Researcher: This site mixes aromatic and aliphatic side chains with charged ones, so a binder has to cover greasy surface without stranding polar groups. The target is a bacterial SpoIIAA-like protein.

Target sequence: MTDLKVIKTDWEPANRLIVTHISGDLDKEDVIRWEESLQAALDQVEDGGTFRIFVNLHGFTALNFDAHKHFRNIIPLTLAEYGWRVGYVAMFEEEASGLVLSSKRNIRCLAAAHCHQDETKIAKYESLYSSPNERFFTDPEMAEAWIRSIA

Starting minibinder: SRRERALRALRRLLERLSEEQAEVLLEFARIYHQGIMSPTEKALRRFFEENLGITSSDEEVRLIREALFEFYEEFIREVKRAIRERS

In silico complex, binder last:
Amino acid sequence: MTDLKVIKTDWEPANRLIVTHISGDLDKEDVIRWEESLQAALDQVEDGGTFRIFVNLHGFTALNFDAHKHFRNIIPLTLAEYGWRVGYVAMFEEEASGLVLSSKRNIRCLAAAHCHQDETKIAKYESLYSSPNERFFTDPEMAEAWIRSIA
Amino acid sequence: SRRERALRALRRLLERLSEEQAEVLLEFARIYHQGIMSPTEKALRRFFEENLGITSSDEEVRLIREALFEFYEEFIREVKRAIRERS
């Protein structure tokens, strides 16, 4: 069971919620498949619509450095296409200087919950980069409850 | 001290690296320091093998991980020094 990879992204139109989940020790090919699943779910959002997102990385590790490098840019670049600048992109100085916000199909991201098991890093991110509509959690149940509770 | 042991392990590693390999280590350290997750010992060992072409003992991996995680500024200074010395 601990070897099981999870790569899954779902769109819940009634809740305006994208739930994206990766878990396991993923290589670059796995991360690319995750990126594709995220794009596929976003394609289901209607033109002019809105969404909030639960980025559930609980249980995820990058198998190697190439996977990690590809992984780290997926959420920042993807959400930027929908007008959302993640709070932590400022840590990626080179990427931040090149980040372009746009309005793909006039769709807007309105909030993000991020989850990962790394307590030290998550505490740092929540302290420095959270906002009323963007939070960082170690507990996926708390992350889900929060993102579903905001109006 | 733990700091001295960790940094000594890093310096021994750096003696085994070319300028190009030390620059790859610098990139690795910066990217993981910035990121939402720290490298596991497994990830660091794999990085050594795949990106630096070296093998290290479990103790060396643990100490270098500790240097990166707890003594990041000193880690970066040591790597930059090694790069300058080889250039």

Modeller: All the structures and binding effects here are computed, and none is measured.

Researcher: The first design is A43N+R77A. In the binder's third helix, A43 only grazes target A62, while R77 in the fifth has no lasting target contact.

Modeller: The pair is predicted to improve binding and becomes the current lead. N43 hydrogen-bonds to the backbone of target A62, and A77 makes no steady contact. The new bond is a plausible cause, but this design cannot separate the substitutions.

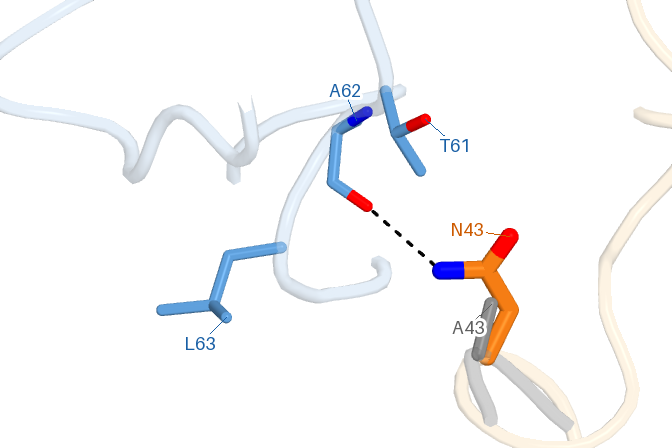
A43N beside target T61, A62 and L63, with the old side chain gray, the new one orange and the target blue. These views use one predicted model apiece and draw its polar contacts as dashes; the discussion ignores those that don't recur across predictions.

Researcher: What about I36T? This binder loop residue packs against target I122 and Y125, and its backbone hydrogen-bonds to Y125.

Modeller: The predicted effect is negative. T36 retains only the Y125 packing. A smaller, polar side chain probably covers this hydrophobic patch poorly.

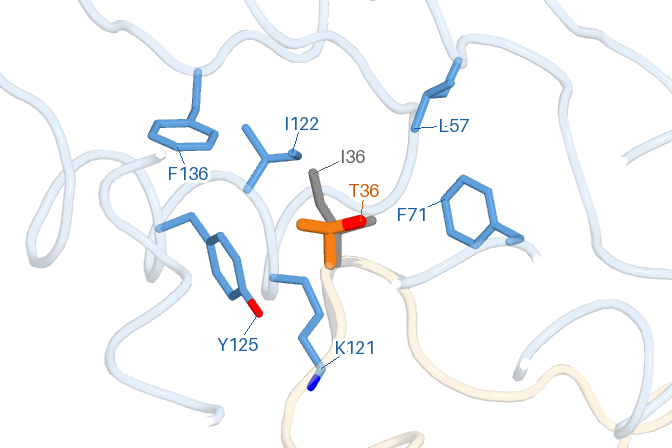
I36T among target L57, F71, K121, I122, Y125 and F136.

Researcher: Next door is G35S. The glycine makes a backbone hydrogen bond to target K121.

Modeller: This design is predicted to bind more tightly and takes over as the current lead. S35 hydrogen-bonds to target H68, and through its backbone to K121 and Y125, though binder Q34 loses its Y125 bond. Serine likely adds a polar partner with little bulk, and may steady the loop.

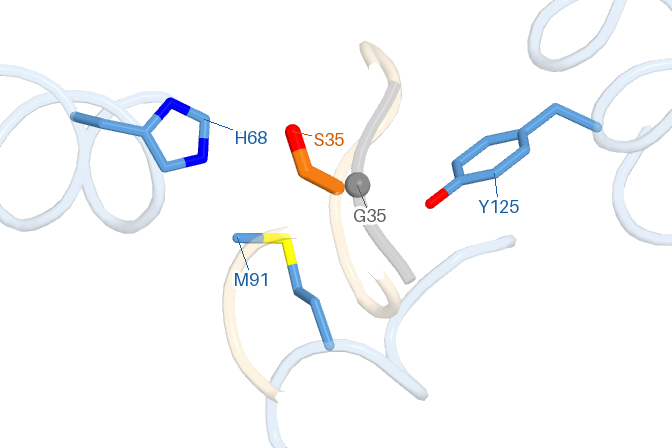
G35S with target H68, M91 and Y125.

Researcher: And I36L+M37V, in the same loop? I36 now contacts target I122, Y125 and F136, and M37 lies against F60, H68, F71 and H116.

Modeller: Together they are predicted to impair binding severely. L36 trades target F136 for H116, V37 no longer reaches H68, and binder E27, H33 and S38 each lose a polar contact. Side-chain shape seems to matter even among hydrophobic residues, though neither substitution can be blamed alone.

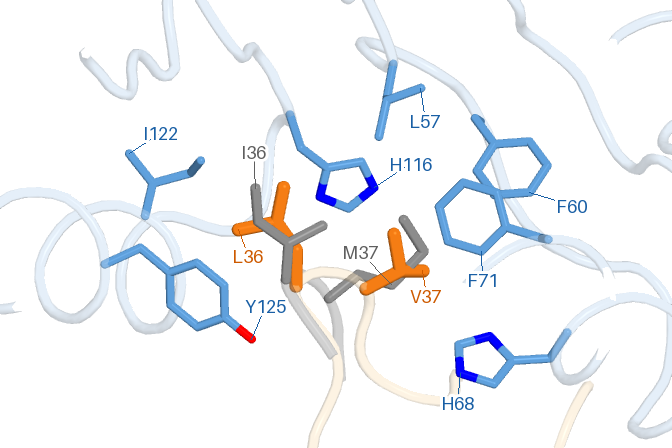
I36L+M37V among target L57, F60, H68, F71, H116, I122 and Y125.

Researcher: S87A changes the binder's last residue, which has no steady target contact.

Modeller: It is predicted to be harmless, with no real gain, so the current lead stays. Alanine makes no lasting contact either.

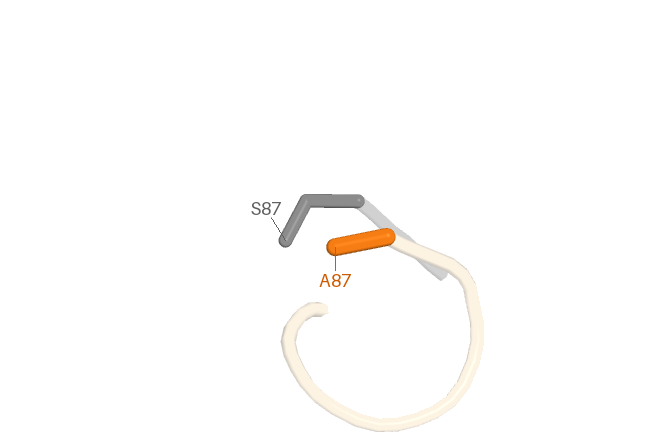
S87A, with no target residue near enough to draw.

Researcher: What does N43A do? That asparagine bonds to the backbone of target A62.

Modeller: The reversal is predicted to be harmful. Alanine merely brushes target A62 and L63. This isolates position 43 and suggests that the amide's hydrogen bond is worth having.

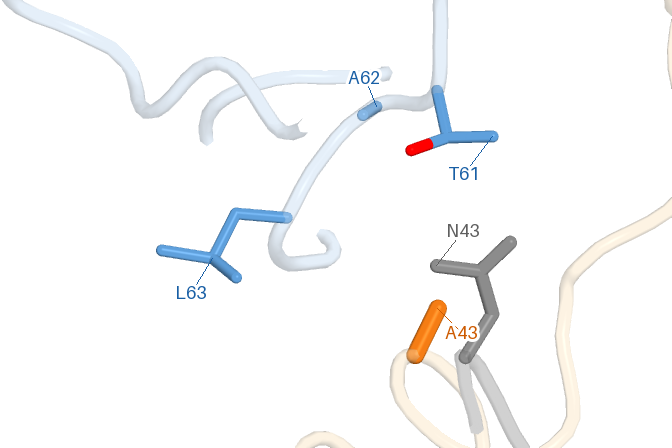
N43A beside target T61, A62 and L63.

Researcher: Then S35K, replacing the serine that bonds to target H68, K121 and Y125?

Modeller: It is predicted to be very damaging. No reliable bound arrangement emerges, so its contacts are uncertain. Lysine may be too long for a spot that accepts glycine and serine, or its charge may be unwelcome near target K121.

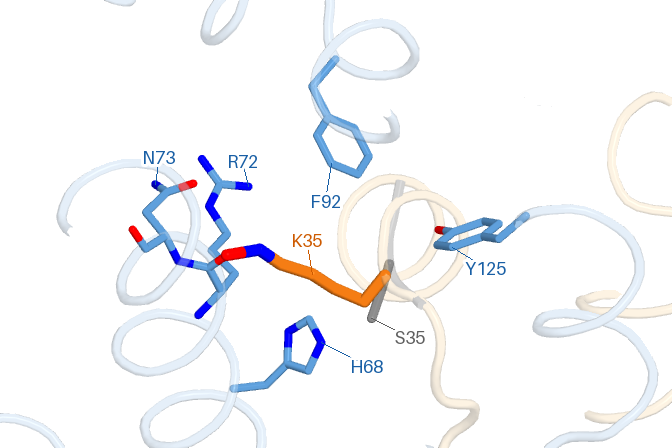
S35K with target H68, R72, N73, F92 and Y125.

Researcher: In the binder's third helix, R46 rests on target L63 and N64 and hydrogen-bonds to the L63 backbone. How does R46M fare?

Modeller: Predicted binding is essentially unchanged, and the current lead keeps arginine. Methionine hardly reaches target L63, so the arginine's contacts apparently contribute little.

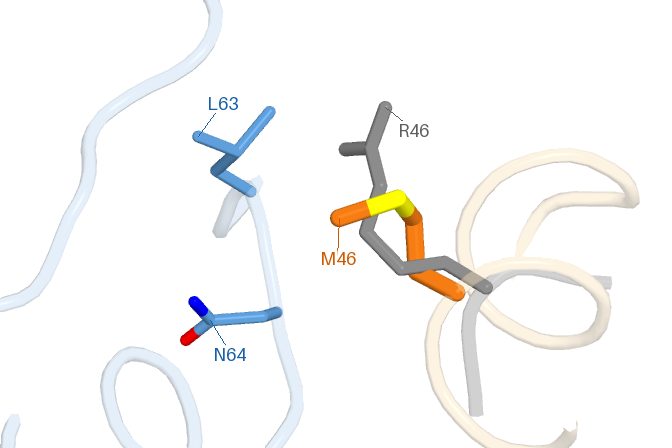
R46M next to target L63 and N64.

Researcher: I31Q is in the binder's second helix, where isoleucine packs against target F65, K69 and R72.

Modeller: The predicted effect is positive, making this the current lead. Q31 keeps that packing, hydrogen-bonds to target R72, and adds backbone bonds to H68 and R72. Binder Q34 gains bonds to target R72 and E93, although Y32, I36 and M37 each shed a contact. Glutamine probably suits this mixed surface because its methylenes can pack while its amide meets arginine.

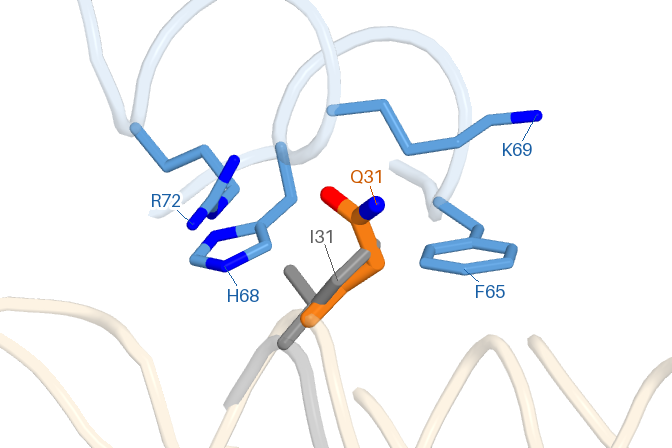
I31Q against target F65, H68, K69 and R72.

Researcher: Binder F47, in the third helix, also leans on target F65. What happens with F47W?

Modeller: This design is predicted to bind far more weakly. Tryptophan still meets target F65, but binder H33 and Q34 lose contacts while I36, M37 and N43 gain some. The larger ring may shift the binder's seating, though the contacts don't explain so large a loss.

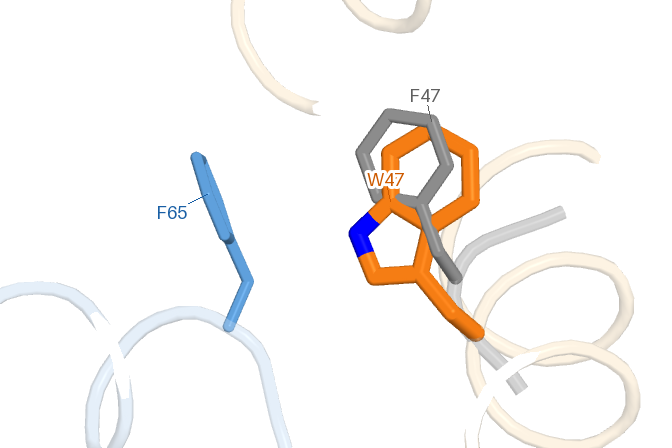
F47W against target F65.

Researcher: Consider R30E+I36F. R30, in the binder's second helix, forms a salt bridge with target E93, and I36 now packs among target L57, F71, Y88, I122 and Y125.

Modeller: The combination is predicted to impair binding. E30 has no steady partner, and binder Q34 also lets go of target E93. F36 exchanges target F71 for H116 and adds a backbone bond to Y125. Charge reversal, the bulkier ring or both could be responsible.

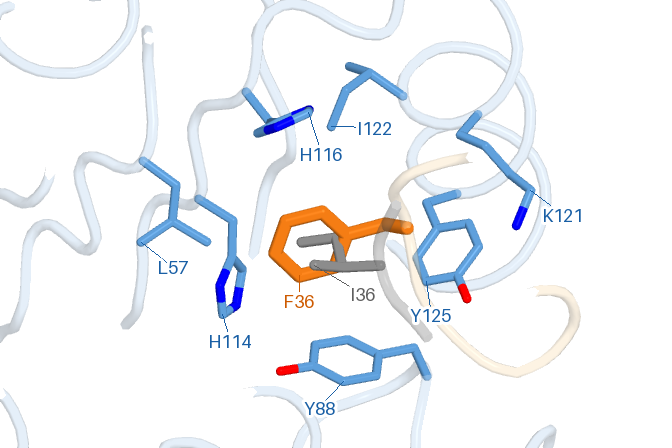
I36F among target L57, Y88, H114, H116, K121, I122 and Y125.

Researcher: How about S38D? This binder loop serine bonds to target D118 through both side chain and backbone.

Modeller: The predicted effect is strongly negative. D38 keeps the backbone bond and forms a salt bridge with target K121, but puts its carboxylate close to D118. Repulsion in place of a hydrogen bond likely outweighs the new bridge.

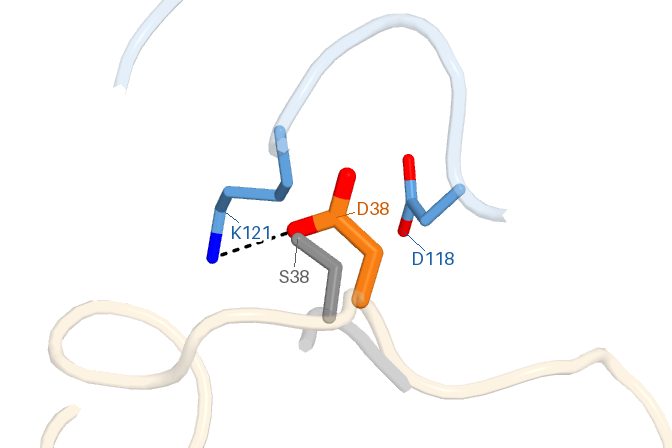
S38D with target D118 and K121.

Researcher: S87R returns to the binder's final serine, still without a stable target partner.

Modeller: It is predicted to be tolerated but brings no advantage, so it isn't kept. Arginine finds no partner either, suggesting that this end matters little to binding.

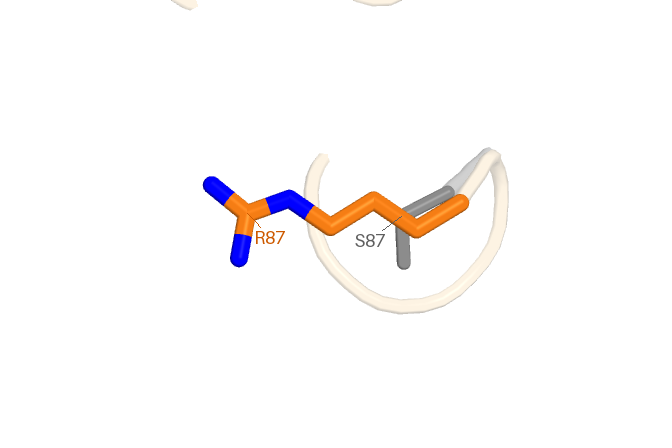
S87R, with no target residue close enough to show.

Researcher: Y32L alters the binder's second helix, where tyrosine packs on target H68 and makes a backbone bond to K121.

Modeller: Leucine is predicted to be very harmful. It touches target F65 and H68 but drops the K121 bond, and binder Q31 loses its side-chain bond to target R72. It may not hold this helix in place as tyrosine does.

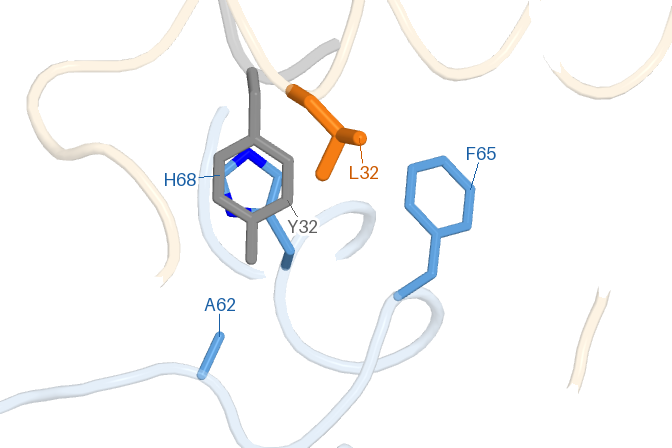
Y32L near target A62, F65 and H68.

Researcher: What does I36T do in the current lead, where isoleucine contacts target L57, F71, Y88, I122 and Y125?

Modeller: Here it is predicted to impair binding greatly. Again threonine touches only target Y125, and binder H33 and Q34 lose contacts. The penalty is probably larger now because there is more hydrophobic packing to lose.

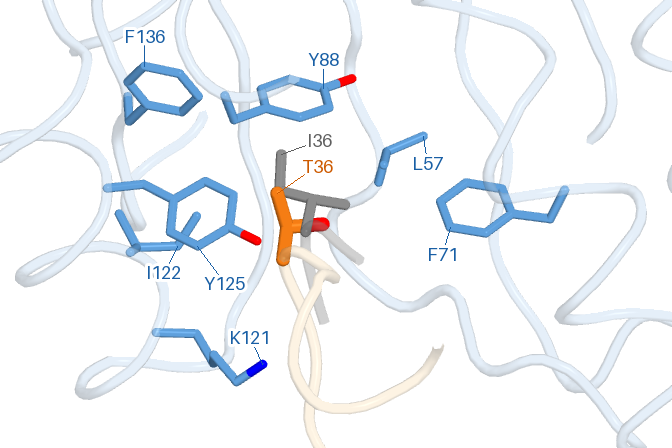
I36T among target L57, F71, Y88, K121, I122, Y125 and F136.

Researcher: And Y32F, at the tyrosine that meets target H68 and K121?

Modeller: The design is predicted to bind much more weakly. F32 keeps both contacts and adds target F65, while binder H33 loses target M91 and I36 loses L57. Both leucine and phenylalanine lack the hydroxyl, which suggests that it matters, but the contacts don't show why.

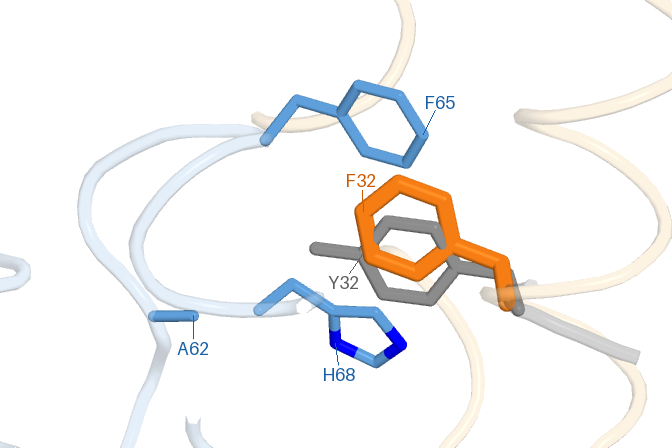
Y32F near target A62, F65 and H68.

Researcher: Which design comes out best overall?

Modeller: The one carrying I31Q+G35S+A43N+R77A. It is predicted to bind far more tightly than the start, with a confidently modelled interface.

Final sequence: SRRERALRALRRLLERLSEEQAEVLLEFARQYHQSIMSPTEKNLRRFFEENLGITSSDEEVRLIREALFEFYEEFIAEVKRAIRERS

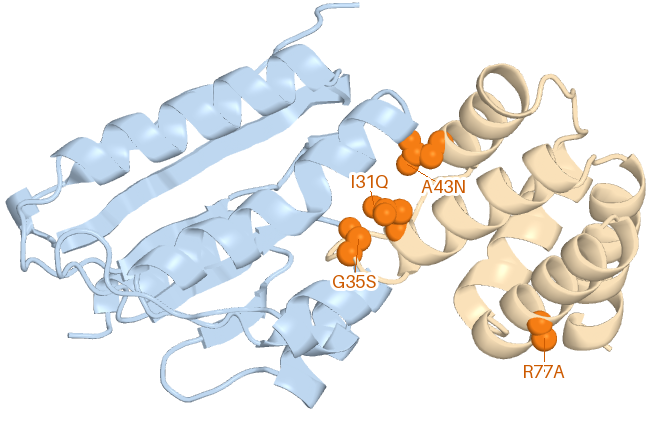
The whole final complex, with the target pale blue, the binder pale orange and side chains that differ from the start as orange spheres.

Researcher: So what does this target want from a binder?

Modeller: The predictions favor a loop that sets hydrophobic side chains into the site: binder I36 among target L57, F71, Y88, I122 and Y125, and M37 against F60, F71 and H116. They favor serines on either side, at binder position 35 near target K121 and Y125, and at 38 bonding to D118.

On the binder's helices, they favor glutamine at 31 for target R72, tyrosine at 32 against H68, asparagine at 43 for the A62 backbone, and phenylalanine at 47 on F65. Binder positions 46 and 87 appear forgiving, while the evidence on 30, 37 and 77 comes only from paired substitutions.

The predictions argue against lysine at binder position 35, a small polar residue at 36, an acid at 38, a larger ring at 47, and replacing the tyrosine at 32, even with phenylalanine.